Client: What is the target?

Consultant: A protein from Gammaproteobacteria annotated as cobyrinic acid a,c-diamide synthase, possibly just one domain of it. The site combines helices and loops, with acidic side chains beside a hydrophobic patch. All the structures and binding effects I describe are computed, not measured.

Client: The target sequence is: MIIALASNKGGVGKTTLAINLAGRFAQTGSTVLIDADPQRSSSHWATLQDADALVRVEPLSDRSAVRQLCQQHSHVIFDCPPSIDHPDSRLAVSEAEVVLIPVLPSPLDLWATLAVSDTLAGDQVPIRIVLNQVESRTRLSKDAEEILDQLQLQAFNTRIHRRVAYRNAILDGLTVDQIGRPGREAASEIEALFHEIQS

My starting binder, a nanobody, is: DVQLVESGGGLVQPGGSLRLSCAASGDISRIISNGWYRQAPGKQRELVATIFRSGGTEYADSVKGRFTISRDNAKNTVYLQMNSLRPEDTAVYYCNAYKRYSKRGETDYWGQGTLVTVSS

This is the structural model for those sequences.
Amino acid sequence: MIIALASNKGGVGKTTLAINLAGRFAQTGSTVLIDADPQRSSSHWATLQDADALVRVEPLSDRSAVRQLCQQHSHVIFDCPPSIDHPDSRLAVSEAEVVLIPVLPSPLDLWATLAVSDTLAGDQVPIRIVLNQVESRTRLSKDAEEILDQLQLQAFNTRIHRRVAYRNAILDGLTVDQIGRPGREAASEIEALFHEIQS
Amino acid sequence: DVQLVESGGGLVQPGGSLRLSCAASGDISRIISNGWYRQAPGKQRELVATIFRSGGTEYADSVKGRFTISRDNAKNTVYLQMNSLRPEDTAVYYCNAYKRYSKRGETDYWGQGTLVTVSS
Repeated sequence: MIIALASNKGGVGKTTLAINLAGRFAQTGSTVLIDADPQRSSSHWATLQDADALVRVEPLSDRSAVRQLCQQHSHVIFDCPPSIDHPDSRLAVSEAEVVLIPVLPSPLDLWATLAVSDTLAGDQVPIRIVLNQVESRTRLSKDAEEILDQLQLQAFNTRIHRRVAYRNAILDGLTVDQIGRPGREAASEIEALFHEIQS
Repeated sequence: DVQLVESGGGLVQPGGSLRLSCAASGDISRIISNGWYRQAPGKQRELVATIFRSGGTEYADSVKGRFTISRDNAKNTVYLQMNSLRPEDTAVYYCNAYKRYSKRGETDYWGQGTLVTVSS
């Protein structure tokens, strides 16, 4: 499966989501995470992994190298730059079977997502929204819910919550399903998203 | 095959402090995290605090600001500093080590527990 994680701003948890999805896909087949983010956060994470690591991380170099990785691996996940118009984002979208857009659960962030969805419409690739950094025990505002309705079921039902487990796993070169009981709830929502992506 | 031995439990008055220790021995390579759990009578075992290989920590809401987990790698020992103790902190405290894919397939190791009683 070829997946691009894309956004129009930083701080939406894109890299954390890319890493944890890559870890889950790697349990089903060879998986590469292509790091196109200028901060190189997933590449740094990869240097912390143990020698028996399941997730390979490669920098985005050029179209030919990208196509070779897509042919060599069962699963490819792009961690795109925080601008959908960036050439590397456009390259990733052109190769992807689905584009995931992590979005903070606020009205302003959701409104910005409508514009991103329109921008990508010409590529004919399915676009799906992942609500990310959702607070447990906090309801979405009426405005946020109305904007989600305008997105006409483009959003996944799975919501990814703000959890300390994501940060602690990343700091150890791990995914949330590799940290045992403290990561159980986080791993469960990644598992749900993994299945929803493929349905 | 990790062995964990807790110590430092006992009787303390409300508002008091205790420091629990967990000494680890055996094959301690590839430990991902250490934790403290507690089990009050008639209740399920619950997570109290975790310290990760990188030094990151996580606490149950009920103990945040009062308890501190720490680790001394030279002594292979994990500590739980418990301050401002309350009667509801009364439980058997278990230390835990989580190890990713040991040769025996075991992932969680537990001590036998140490009793903490908080009462006047």

Consultant: I number each chain sequentially, without an antibody numbering scheme. Each change is made on the best design so far, the incumbent, and judged against it.

Client: The binder's R104, in CDR3, has no steady contact with the target. Before I put R104→Y on the order sheet, does it hurt binding?

Consultant: No, the prediction is essentially neutral. Tyrosine finds no steady partner either, which probably explains the indifference, although the binder's R100 loses its salt bridge to the target's D52. The starting design remains the incumbent.

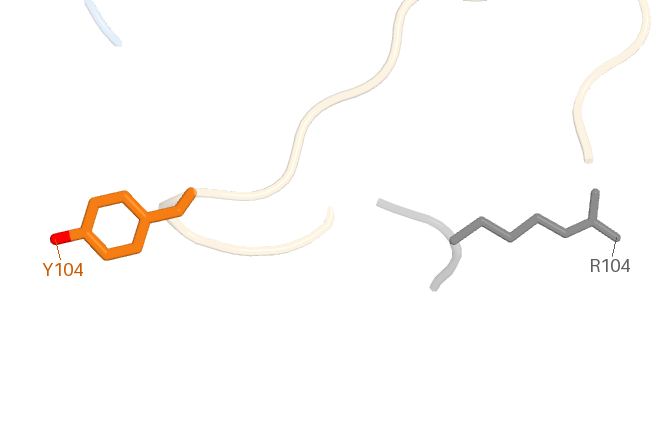
R104→Y, with the old binder laid onto the new pose and no target residue close enough to draw; close-ups show old side chains gray, new ones orange and target residues blue. Each close-up shows one of several predicted models, with close polar atoms joined by dashes; some don't hold up in repeat predictions, and the text doesn't count them.

Client: The binder's Y98, also in CDR3, lies against the target's I179 and G180. Is binding impaired by Y98→H?

Consultant: Yes, it is predicted to be impaired, so tyrosine stays. The variant cannot be placed reliably on the target. Histidine's smaller, more polar ring may cover this patch less well.

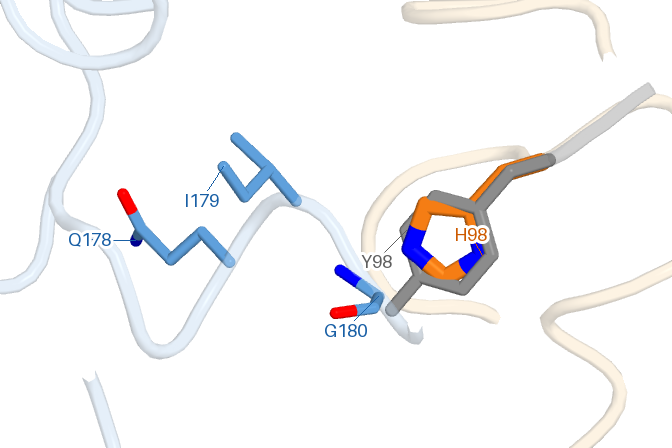
Y98→H beside the target's Q178, I179 and G180.

Client: In CDR1, I32 touches the target's L174 and I179. I'm thinking about I32→L. Worth it?

Consultant: Probably not; binding is predicted to fall sharply, and no dependable pose emerges. Leucine is just as large and similarly hydrophobic but branches farther from the backbone, so I suspect shape matters here. Isoleucine stays.

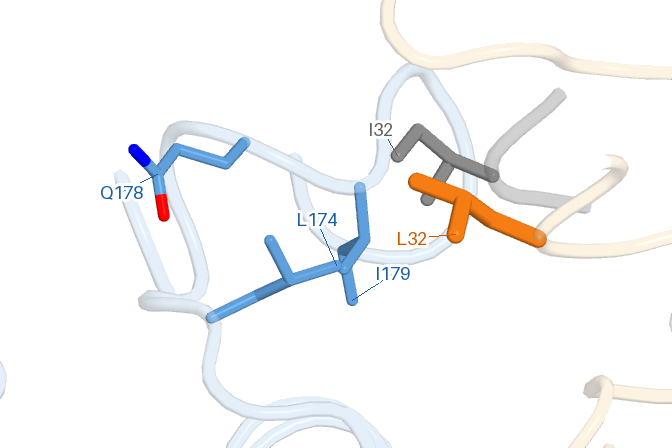
I32→L near the target's L174, Q178 and I179.

Client: S54 in CDR2 touches the target's L171, and its backbone hydrogen-bonds to D172. Might the S54→W variant be expected to bind more poorly?

Consultant: Yes, much poorer binding is expected, and we keep serine. The binding arrangement becomes uncertain. With the loop this close to the target's helix, there may be no room for a bulky indole.

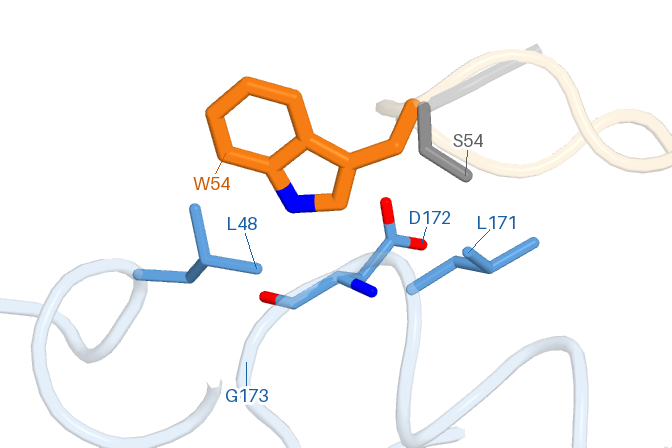
S54→W laid onto the earlier design's pose, by the target's L171, D172 and G173.

Client: Back to the binder's Y98, over the target's I179 and G180. Would Y98→R be a gain or a loss?

Consultant: A large predicted loss, with no trustworthy pose, so the incumbent stands. A flexible, charged chain is probably a poor substitute for a flat ring on this nonpolar surface, especially with the target's positive R181 nearby.

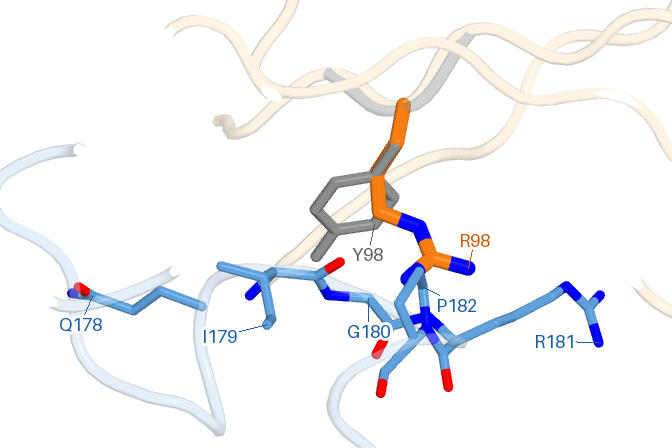
Y98→R laid onto the earlier design's pose, near the target's I179, G180 and R181.

Client: F52 in CDR2 nestles against the target's N168, I179 and P182. What does F52→W do to affinity?

Consultant: It lowers predicted affinity greatly, and the complex can't be modelled with confidence. Phenylalanine seems to fit a confined space where tryptophan's larger ring system would be crowded. We keep F52.

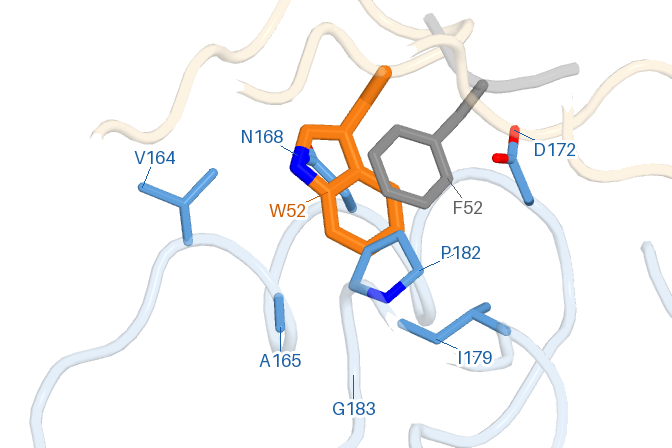
F52→W among target residues including N168, I179 and P182.

Client: T50, in CDR2, rests on the target's P182. Before I order T50→V, does it hurt binding?

Consultant: No, it is predicted to help, and this design becomes the incumbent. Valine keeps the P182 contact. It has threonine's shape with a methyl replacing the hydroxyl, which plausibly suits proline's nonpolar ring. Elsewhere, the binder's R30 gains a salt bridge to the target's D50, while R100 loses its bridges to D50 and D52.

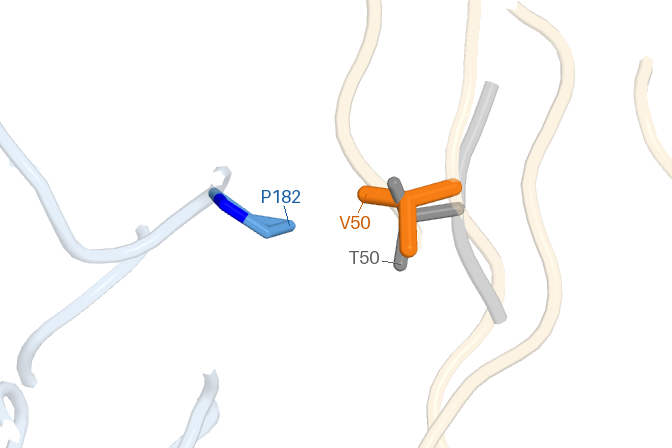
T50→V against the target's P182.

Client: E106 in CDR3 makes no lasting contact with the target. Is binding impaired by E106→Y?

Consultant: Not at all; it is greatly enhanced in the prediction, so Y106 joins V50 in the incumbent. Tyrosine lies against the target's Q178 and hydrogen-bonds to it, apparently turning an idle position into an anchor. The binder's R30 adds a salt bridge to D52, and R100 regains D50 and hydrogen-bonds to D52's backbone. Those shifts may contribute too, though the binder gives up contacts from R100 to Q178 and from W110 to R181.

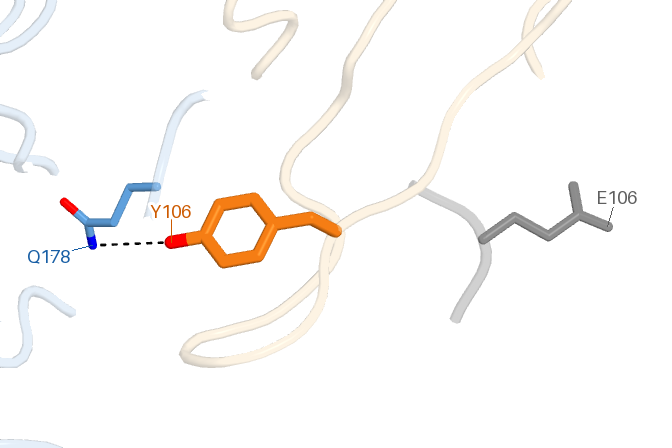
E106→Y by the target's Q178, with the old binder laid onto the new pose.

Client: The incumbent's R100, in CDR3, forms salt bridges with the target's D50 and D52 and hydrogen-bonds to D52's backbone. Is R100→I worth it?

Consultant: Probably not; a steep drop in binding is predicted, so arginine stays. Isoleucine touches the target's L174 but cannot pair with the aspartates. The binder's R53 also loses its salt bridge to D50 and its backbone hydrogen bond to D172. New contacts from the binder's S54 to L171 and R104 to Q27 seem too little to replace that polar network.

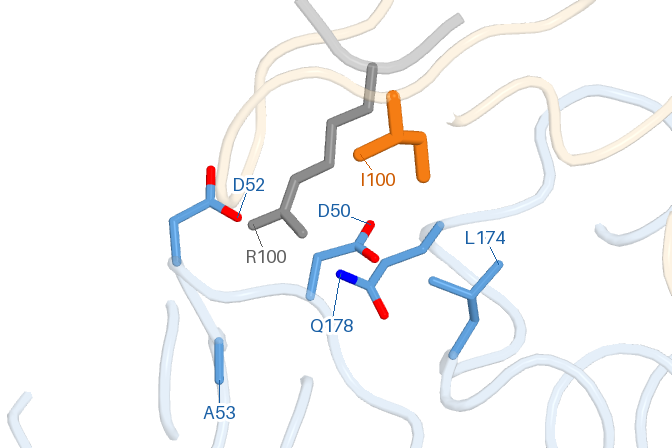
R100→I near the target's D50, D52 and L174.

Client: Take that same arginine, paired with the target's D50 and D52. Might R100→H bind more poorly?

Consultant: Yes, poorer binding is expected, though the fall is smaller than with isoleucine, and R100 is retained. Histidine touches D50 and hydrogen-bonds to it, but is short and mostly uncharged. The binder's S54 and E58 pick up L171 and V164 respectively, while its I32 loses I179. I infer that a polar group partly serves here, and a long, positive one serves better.

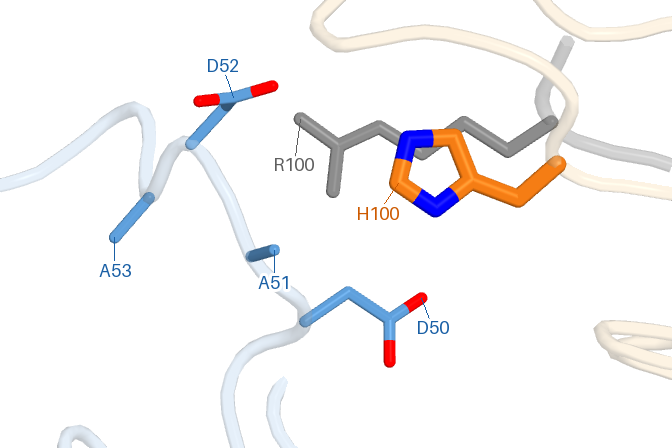
R100→H beside the target's D50 and D52.

Client: The binder's Y98 still covers the target's I179 and G180. Would Y98→T be a gain or a loss?

Consultant: A heavy loss, by prediction, leaving the incumbent in place. Threonine only grazes those residues, probably because it is too short. The binder's R53 loses its links to D50 and D172, and R100 its hydrogen bond to D52's backbone. New contacts, including the binder's R100 with L174 and K103 with Q178, suggest the interface shifts without recovering.

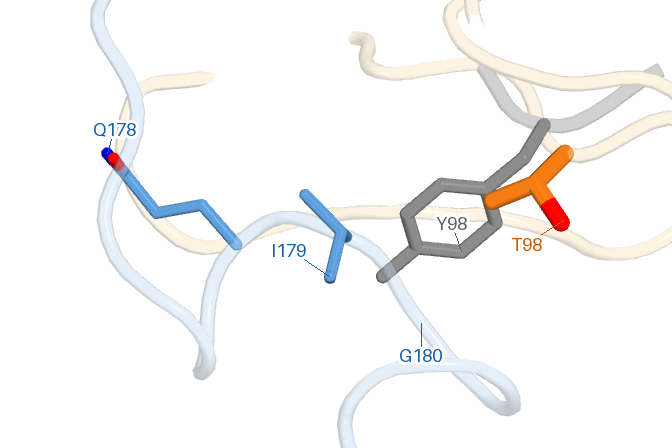
Y98→T by the target's Q178, I179 and G180.

Client: In the incumbent, E58 of CDR2 only brushes the target's A165, N168 and P182. What does E58→D do to affinity?

Consultant: It raises predicted affinity, and D58 is carried forward with V50 and Y106. Aspartate settles against the target's V164, while the binder's R53 loses a hydrogen bond to D172's backbone. The same charge on a shorter chain may fit more neatly, but the contacts don't clearly explain the gain.

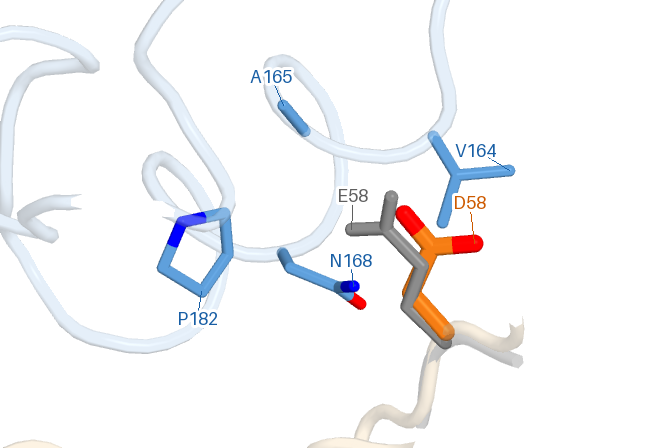
E58→D near the target's V164, A165, N168 and P182.

Client: The binder's R104 now hydrogen-bonds to the backbone of the target's A26 and touches L54. Before I order R104→I, does it hurt binding?

Consultant: No, it comes out essentially neutral in the prediction, and the incumbent is unchanged. Isoleucine lacks the hydrogen bond and hardly reaches L54. Together with the earlier tyrosine result, that suggests this side chain contributes little, even when it makes contact.

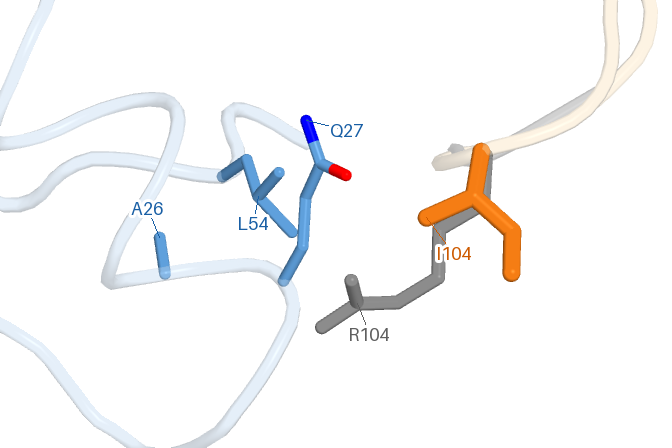
R104→I near the target's A26, Q27 and L54.

Client: The incumbent's Y98 sits across the target's I179 and G180. Is binding impaired by Y98→L?

Consultant: Yes, severely, according to the prediction, so tyrosine stays. Leucine holds on to I179 but not G180, although the binder's R53 recovers its hydrogen bond to D172's backbone. Taken with histidine, arginine and threonine, this suggests the patch needs a broad, flat ring, and hydrophobicity alone is not enough.

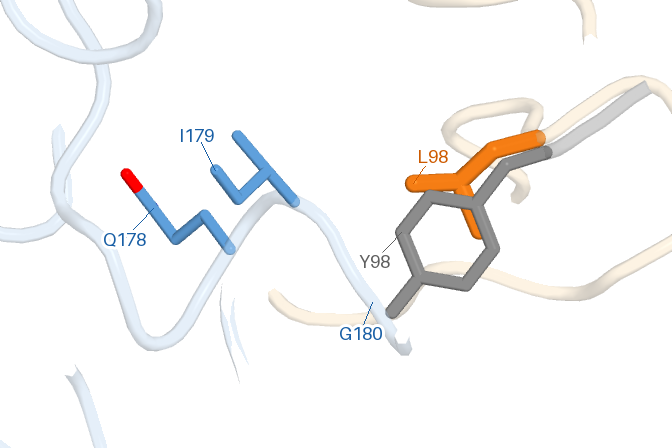
Y98→L beside the target's Q178, I179 and G180.

Client: K103 in CDR3 lies against the target's D52 and L54, and its backbone hydrogen-bonds to D52. I'm thinking about K103→R. Worth it?

Consultant: Not for binding; no real difference is expected, so lysine stays. Arginine still touches D52 and L54, and hydrogen-bonds to the backbones of D52 and A53. The two long, positive side chains appear interchangeable here.

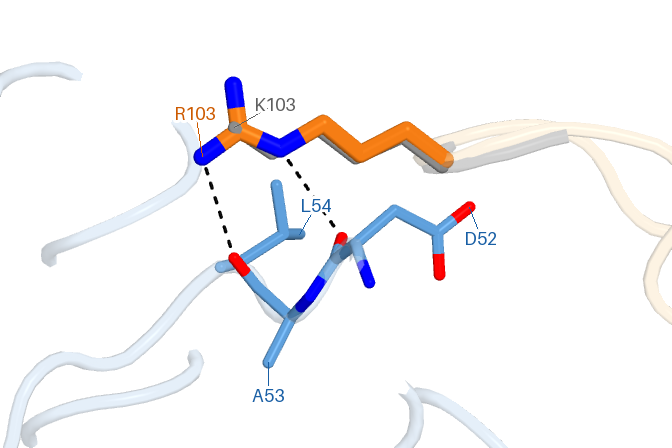
K103→R near the target's D52, A53 and L54.

Client: Which design is best overall?

Consultant: The one carrying T50→V + E58→D + E106→Y. It is predicted to bind far better than the starting nanobody, with a confidently modelled interface. Its sequence is: DVQLVESGGGLVQPGGSLRLSCAASGDISRIISNGWYRQAPGKQRELVAVIFRSGGTDYADSVKGRFTISRDNAKNTVYLQMNSLRPEDTAVYYCNAYKRYSKRGYTDYWGQGTLVTVSS

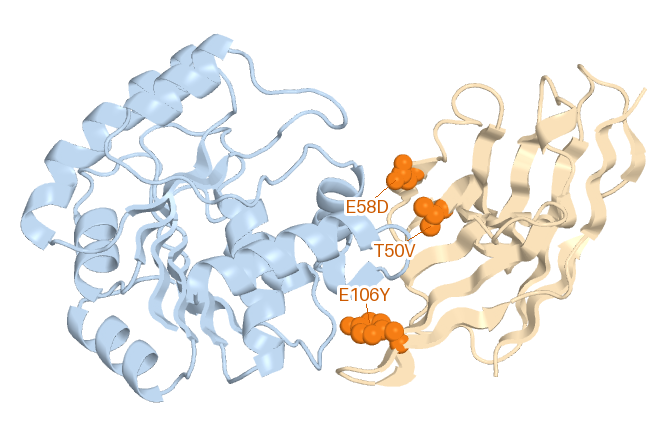
The whole final complex, target pale blue and binder pale orange, with the side chains that differ from the start as orange spheres.

Client: So what does this target want from a binder?

Consultant: The predictions favor closely fitted side chains over the target's L174, I179, G180 and P182: isoleucine at binder position 32, valine at 50, phenylalanine at 52 and tyrosine at 98. They also favor tyrosine at 106 to engage the target's Q178, arginine at 100 to pair with D50 and D52, a small residue at 54 beside D172, and aspartate over glutamate at 58. Positions 103 and 104 tolerate the changes tried. They argue against extra bulk at 52 or 54, moving the branch at 32, replacing the ring at 98 with something smaller or nonaromatic, and giving up the positive charge at 100.